Designing a minibinder for a ribonuclease R winged-helix domain-containing protein

The target is a ribonuclease R winged-helix domain-containing protein, with this sequence: MGFKELLKEDQRLVILRSLHDMTGYEANESILDSCLDTYGHNISRDAVRTHLAWLEEQGFIEIRSVLDCQVAKLTGRGEDVATGQAVVPGVKRPRA

The starting minibinder has this sequence: DFLDRFLEAFEEEEESRESAEEIARILAYFLQKNGKSPADRHLARAAKALRSGSSGEPPEEVEEFLRLIRNNLKVLFRIIRRRERKRRREDQ

Folding the sequences together gives this model.
């Protein structure tokens, strides 16, 4: 149980950092799923969408739908979390 | 090898008309290879329609979305290459 929560927190950080790396700070859910795969997190599209909903509720991203795909865009608070300038429960603290 | 060739093609094709067609082809391959949702199939069909549009003008939403995917893929593949080089150094 605690291990699953740690994985979820890491997955959320990967999403935020991946968005921070993108031109315009936005990416669709398929790209984010592939980013997660690169970091060793092979999770379902439904799991990705659940993370995006949670991150949007916290104000770390904004979501719009294009052609039945969610597109996430990083907010200023999301950027602070992605870089470690803000530390919040539910997102893994970035290391060095 | 595939990632290296893909990134070289991106950087050589710049912002030409041929670049848009190359992006659509690569997007279709990427989405088909990852095949994780029905929405990915819609993106692949949109990219194919963009390349082969007989009327010559795709919907603006499709064109904008494909430009986003193009930019996303360029960054994604650079991330993949960096992480593979980092892992190789750490394994030594």
């Amino acid at each position: 149980m605690g291990f699953k929560e740690l994985l979820k927190e890491d997955q959320r950080l990967v999403i935020l950092r991946s968005l921070h790396d993108m031109t315009g700070y936005e990416a669709n859910e398929s790209i984010l799923d592939s980013c997660l795969d690169t970091y060793g997190h092979n999770i379902s599209r439904d799991a990705v969408r659940t993370h995006l909903a949670w991150l949007e509720e916290q104000g770390f991203i904004e979501i719009r739908s294009v052609l039945d795909c969610q597109v996430a865009k990083l907010t200023g608070r999301g950027e602070d979390v992605a870089t470690g300038q803000a530390v919040v429960p539910g997102v893994k603290r970035p290391r060095a | 090898d595939f990632l290296d060739r893909f990134l070289e093609a991106f950087e050589e094709e710049e912002e030409s008309r041929e670049s848009a067609e190359e992006i659509a082809r690569i997007l279709a391959y990427f989405l088909q290879k990852n095949g994780k949702s029905p929405a990915d199939r819609h993106l692949a069909r949109a990219a194919k329609a963009l390349r082969s549009g007989s009327s010559g003008e795709p919907p603006e939403e499709v064109e904008e979305f494909l430009r986003l995917i193009r930019n996303n893929l360029k960054v994604l593949f650079r991330i993949i290459r960096r992480r593979e080089r980092k892992r190789r150094r750490e394994d030594q």

All structures and outcomes here are computed predictions, not laboratory measurements.

The first candidate makes the substitution Ile80Leu in the binder's fourth helix, and predicted affinity stays about level with the starting design. Both side chains rest against the target's Thr38, so the contact seems to tolerate either branching pattern. The starting sequence remains the working design.

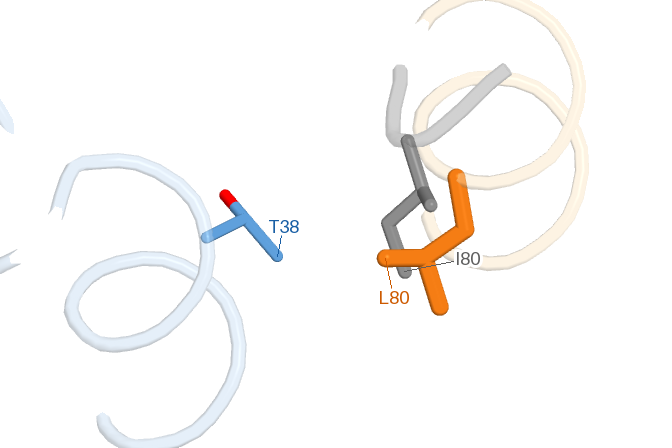
Ile80Leu beside the target's Thr38, with the old side chain in gray, the new one in orange and target residues in blue. Throughout, dashed lines are the polar contacts of just the one model drawn; only those that persist from model to model count as bonds in the text.

Carrying His42Asp in helix 3, the binder is predicted to bind more strongly than the working design. The histidine only grazes the target's Leu67 and Asp68, whereas aspartate forms a salt bridge with the target's Arg45 and lies against its Cys69. A negative charge plausibly suits this spot, even though the binder's Lys36 loses its salt bridges and the binder's own Arg45 now sits near the target's. Asp42 joins the working design.

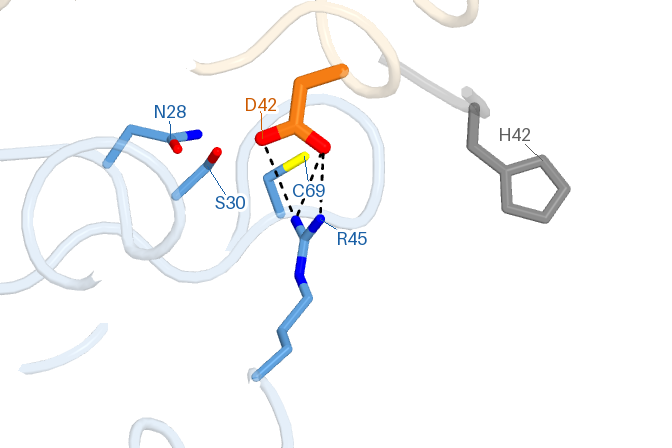
His42Asp, with the old binder laid onto the new pose, among the target's Asn28, Ser30, Arg45 and Cys69.

The predicted affinity of the Arg83Lys variant comes out behind the working design. From helix 4, arginine hydrogen bonds to the backbone of the target's Thr38 and leans on both Thr38 and Tyr39. Lysine keeps only the side-on contact with Thr38. The charge is the same, so arginine's reach and broad, flat tip probably matter. Arg83 stays.

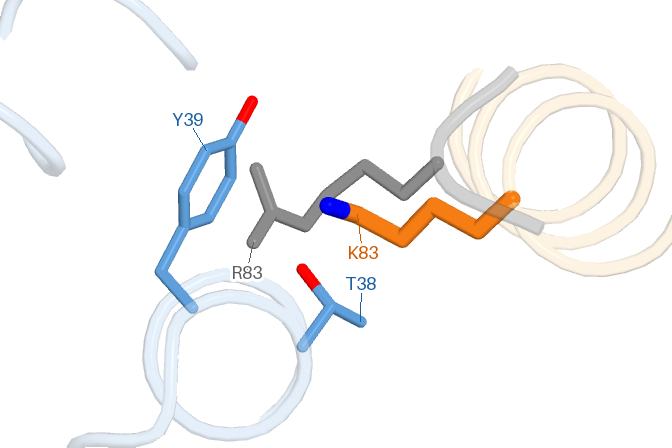
Arg83Lys next to the target's Thr38 and Tyr39.

Given Asp42Asn, Ile69Gln and Val75Gln together, the model expects diminished binding. The neutral Asn42 loses the salt bridge to the target's Arg45, and the pose shifts. The glutamines, both in helix 4, hydrogen bond to the target's Asn28 and the backbone of its Asp21, respectively. New hydrogen bonds need not pay, since polar groups give up water to make them. No single substitution can be blamed, and none is kept.

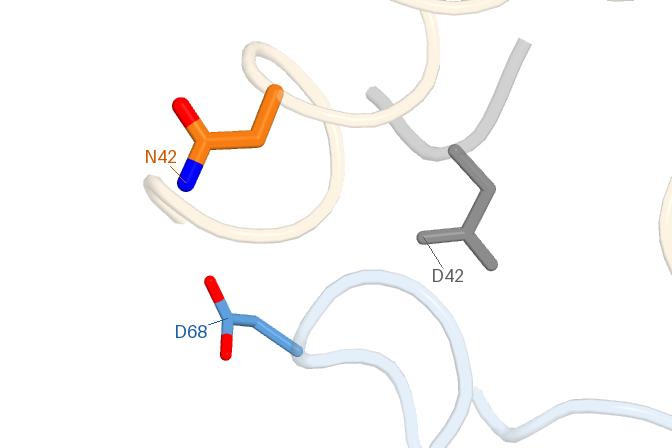
Asp42Asn near the target's Asp68, with the old binder laid onto the new pose.

With Pro38Lys in a loop and Arg45Lys in helix 3, predicted affinity falls far below the working design. The proline only brushes the target's Ser34, and the binder's arginine sits near a like charge, the target's Arg45. Neither lysine makes a lasting contact. The pose moves and the binder's Asp42 loses its salt bridge, perhaps because the loop needs proline's rigidity. Both are dropped.

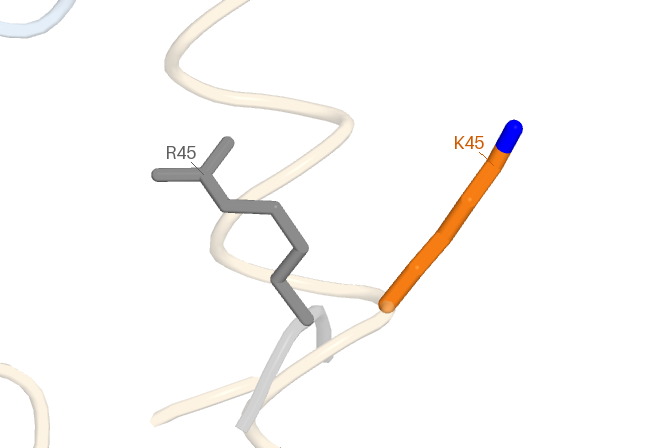
The binder's Arg45Lys, with the old binder laid onto the new pose and no target residue close enough to draw.

Carrying Phe65Tyr and Ile69Thr in helix 4, the binder forms a weaker predicted interaction. Tyrosine keeps the ring's contacts with the target's Val66, Leu67 and Cys69 and adds Asn28, while threonine hydrogen bonds to Asn28. The contacts alone do not explain the decline, though burying two hydroxyl groups may cost more than it returns. The working design is unchanged.

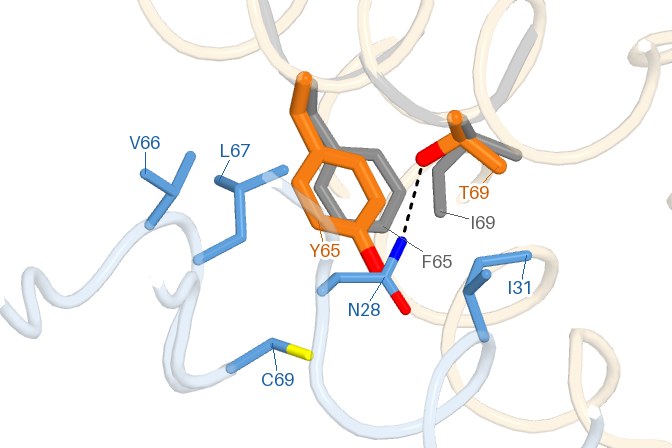
Phe65Tyr and Ile69Thr facing the target's Asn28, Ile31, Val66, Leu67 and Cys69.

The variant with Asp42Glu, Leu68Ala and Leu73Tyr comes out far behind in predicted affinity. The model cannot place it on the target with confidence, so there are no new contacts to read. The substitutions lengthen the binder's salt-bridging acid, trim a helix 4 leucine that meets the target's Glu26 and Val71, and enlarge another that meets its Ile31. Any could be responsible, and all are discarded.

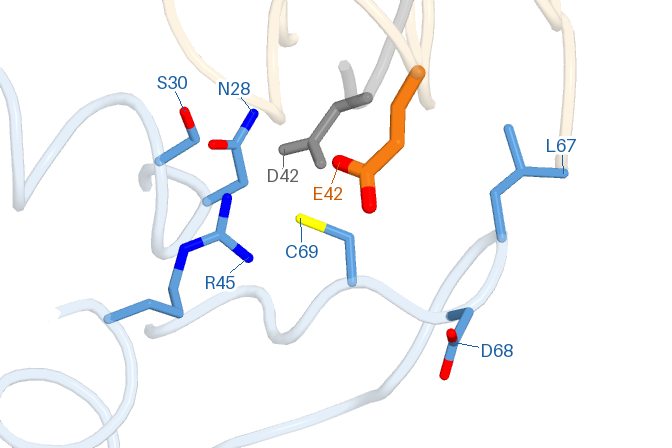
Asp42Glu with the target's Asn28, Ser30, Arg45, Leu67, Asp68 and Cys69.

Given Leu31Tyr in helix 2 and Ala39Ile in the following loop, the model expects improved binding. Binder position 31 has no stable contact either way, but Ile39 settles against the target's Ile31, which alanine hardly reaches. The binder's Asp42 trades its salt bridge for a hydrogen bond to the target's Asn28. The added hydrophobic contact is a plausible cause, though it is not tested alone. Both substitutions enter the working design.

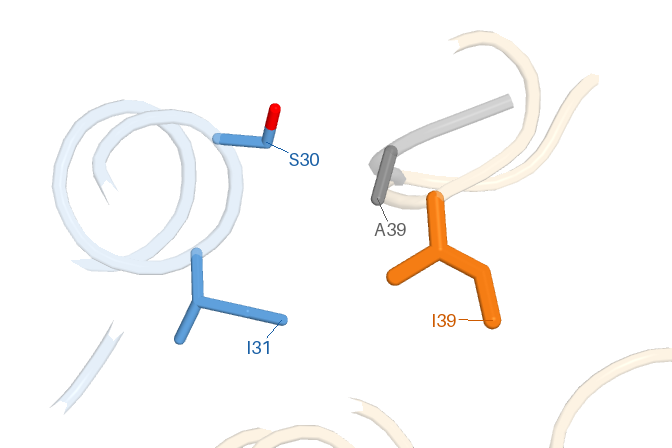
Ala39Ile beside the target's Ser30 and Ile31.

With Phe65Ala, Ile69Gln and Ile79Val, all in helix 4, predicted affinity declines. The phenylalanine spans the target's Val66, Leu67 and Cys69, while alanine reaches only Val66. Valine nearly loses hold of the target's Tyr39. Glutamine again hydrogen bonds to the target's Asn28, but the pose shifts, and the lost nonpolar surface likely outweighs that bond. None is carried forward.

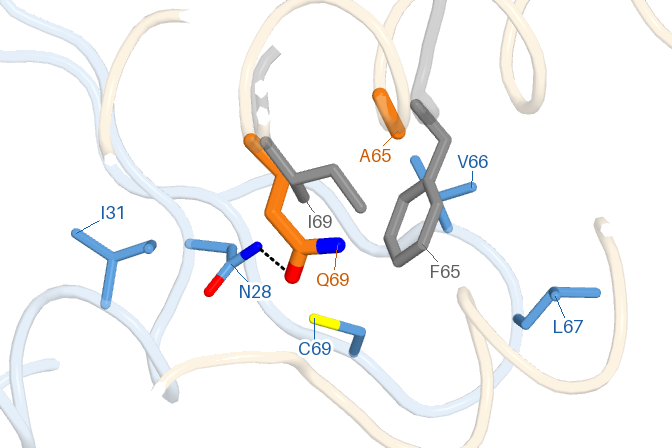
Phe65Ala and Ile69Gln near the target's Asn28, Ile31, Val66, Leu67 and Cys69.

Carrying Asp42Gly and Ile79Met, the binder is predicted to bind far more weakly. Glycine cannot make the aspartate's hydrogen bonds to the target's Asn28 and Ser30, and it tends to destabilize helices. Methionine meets the target's Cys35 instead of Tyr39, and the binder's Arg83 also leaves Tyr39. Two separate parts of the interface appear to suffer, and the pair is set aside.

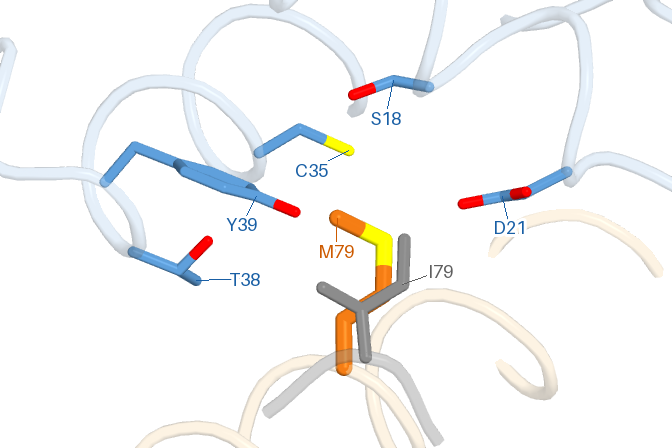
Ile79Met among the target's Ser18, Asp21, Cys35, Thr38 and Tyr39.

The predicted affinity of the variant with Ile39Lys, Asn72Ser and Leu76Ile comes out far behind. In helix 4, Asn72 nestles among the target's Met22, Ala27 and Ile31 and hydrogen bonds to the backbone of Glu26 and Asn28. Serine seems too short to do either job. Ile76 gives up leucine's contacts with the target's Ser34 and Cys35, Lys39 abandons its Ile31, and the pose shifts. The losses cannot be apportioned, and all three are rejected.

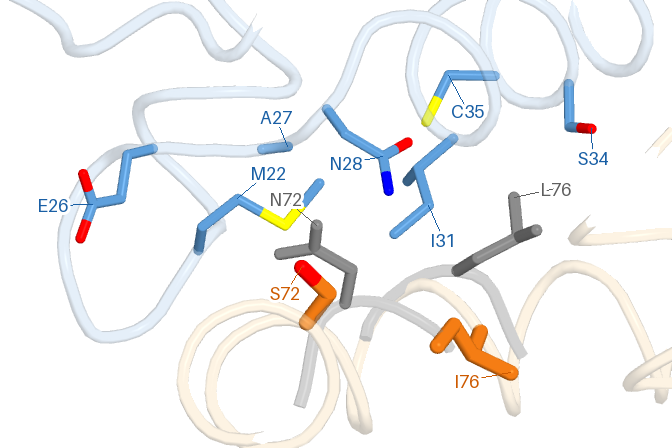
Asn72Ser and Leu76Ile with the target's Met22, Glu26, Ala27, Asn28, Ile31, Ser34 and Cys35.

Given Ile69Leu alone, the model expects essentially unaltered binding. Both side chains only skim the target's Asn28, so there is probably little to gain or lose by swapping these isomers. The working design keeps Ile69.

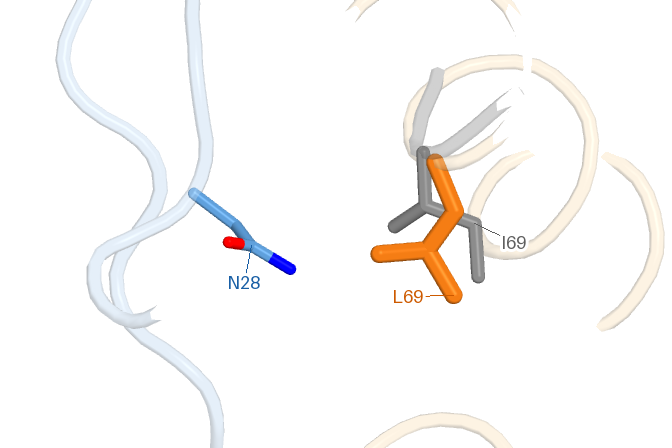
Ile69Leu next to the target's Asn28.

With Asp42Leu, Ala46Asp and Leu73Phe, predicted affinity drops sharply. Leucine forfeits the hydrogen bonds to the target's Asn28 and Ser30. Asp46, a turn further along helix 3, finds no partner where alanine lightly touches the target's Leu67. Phe73 gains contact with the target's Ile31, but the binder's Ile39 loses it. The relocated acid does not appear to stand in for Asp42, and nothing is kept.

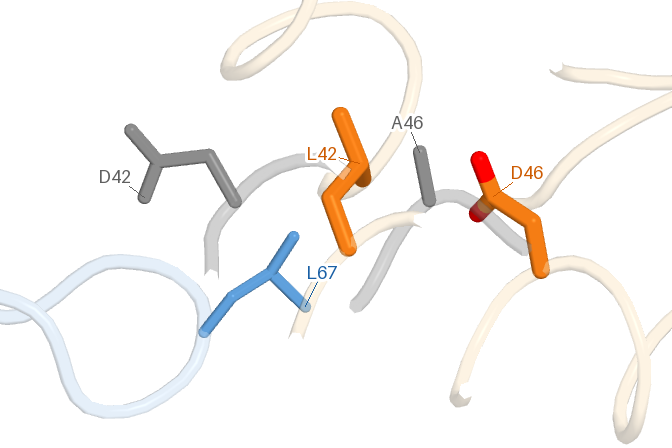
Asp42Leu and Ala46Asp near the target's Leu67, with the old binder laid onto the new pose.

Carrying Asp42Tyr and Arg83Ile, the binder makes a weaker predicted interaction. Tyrosine covers the target's Asn28, Ser30 and Cys69 but lacks the aspartate's hydrogen bonds. Isoleucine lies against the target's Thr38 and Tyr39 but cannot bond to the Thr38 backbone. Bulk seems a poor replacement for these polar contacts, and the working design stands.

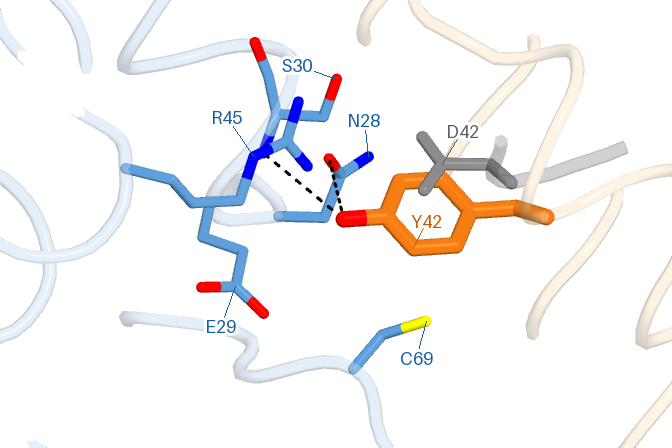
Asp42Tyr among the target's Asn28, Glu29, Ser30, Arg45 and Cys69.

The variant with Lys36Ala, Pro58Thr and Glu61Arg comes out ahead in predicted affinity. Neither loop position, 36 or 58, holds a contact before or after. In helix 4, Arg61 touches the target's Val66 less than the glutamate does, while the binder's Glu57 moves onto Val66. These small changes do not explain the gain, which might come from loop shape or overall charge. All three pass into the working design.

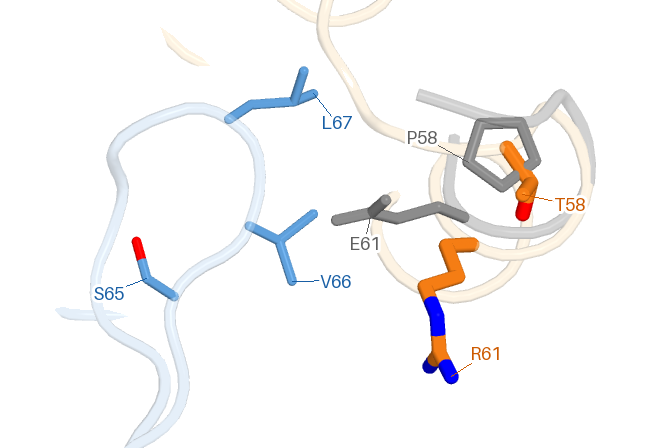
Glu61Arg and Pro58Thr near the target's Ser65, Val66 and Leu67.

Given Leu68Val, the model expects binding much like that of the working design. The shorter valine still meets the target's Glu26 but no longer reaches its Val71, which suggests that this last contact is dispensable. With no clear gain, Leu68 stays.

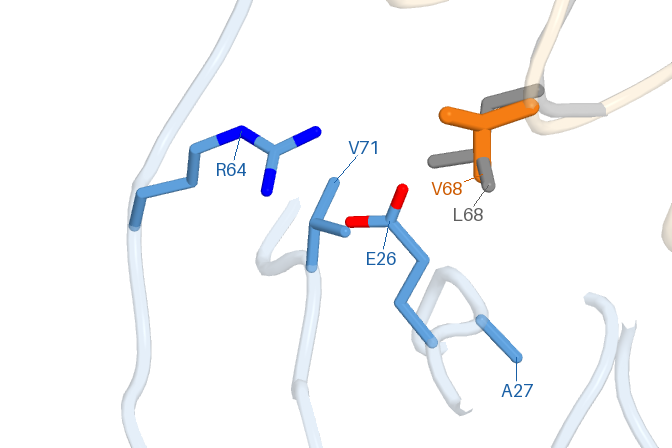
Leu68Val with the target's Glu26, Ala27, Arg64 and Val71.

With Leu27Thr, Ala49Ile and Lys86Arg, predicted affinity falls steeply. Binder positions 27 and 86, in helices 2 and 4, have no regular contact in either form. From helix 3, Ile49 presses on the target's Leu67, while the binder's Glu57 loses its hold on Val66 and the Leu67 backbone. The binder's Asn72 also loses a hydrogen bond. Crowding at Leu67 or a disturbed binder core could be the cause, and none of the three is adopted.

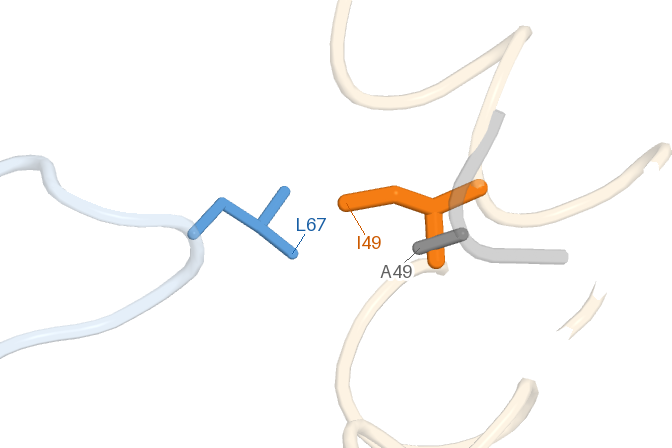
Ala49Ile beside the target's Leu67.

Carrying Leu73Met, the binder is predicted to bind more weakly than the working design. Both residues only graze the target's Ile31, so the effect is probably indirect. The binder's Glu57 and Val62 lose contacts around the target's Val66 and Leu67, although its Asp42 regains the salt bridge. Leucine may help hold the binder's helices in position, and it is retained.

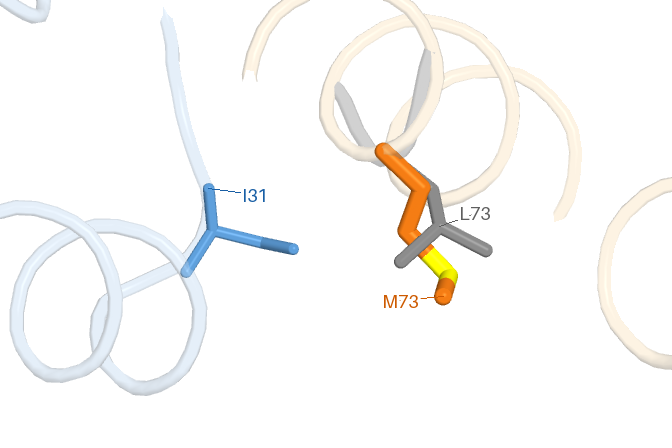
Leu73Met next to the target's Ile31.

The best design overall combines Leu31Tyr, Lys36Ala, Ala39Ile, His42Asp, Pro58Thr and Glu61Arg. It has a confidently modelled interface and is predicted to bind far better than the starting design. Its sequence is: DFLDRFLEAFEEEEESRESAEEIARILAYFYQKNGASPIDRDLARAAKALRSGSSGETPERVEEFLRLIRNNLKVLFRIIRRRERKRRREDQ

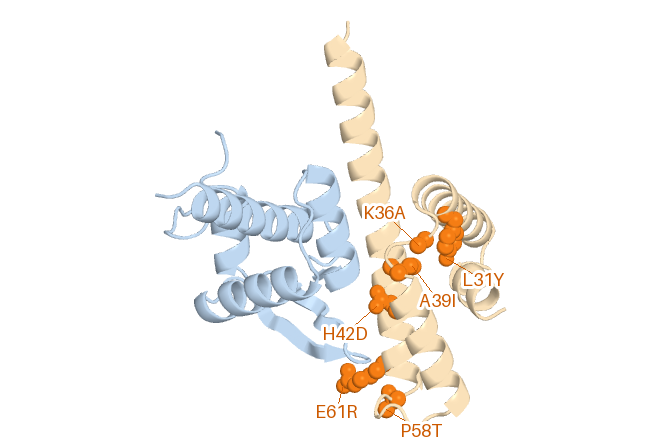
The final complex, with the target in pale blue, the binder in pale orange and side chains that differ from the start as orange spheres.

The predictions favor a binder that lays a long, largely nonpolar helix face across this target. Phe65 covers the target's Val66, Leu67, Cys69 and Val71, with Val62 and the loop residue Glu57 also at Leu67. Further along, Val75 meets the target's Asp21 and Met22, Leu76 its Ser34 and Cys35, and Ile79 its Tyr39. From the other loop, Ile39 adds contact with the target's Ile31. Binder positions 68, 69 and 80 tolerate the similar aliphatic residues tried there, whereas position 73 prefers leucine to methionine.

The favored polar residues are specific. Aspartate at binder position 42 can pair with the target's Arg45 or, as in the final design, hydrogen bond to its Asn28 and Ser30. Asn72 bonds to the target's backbone at Glu26 and Asn28, and arginine does better than lysine at position 83, beside the target's Thr38 and Tyr39.

The predictions argue against replacing Asp42, shrinking Phe65 or Asn72, and putting polar side chains at binder position 69 for an extra hydrogen bond. Those warnings come from combined substitutions, so they are less certain than the single-substitution results at positions 73 and 83.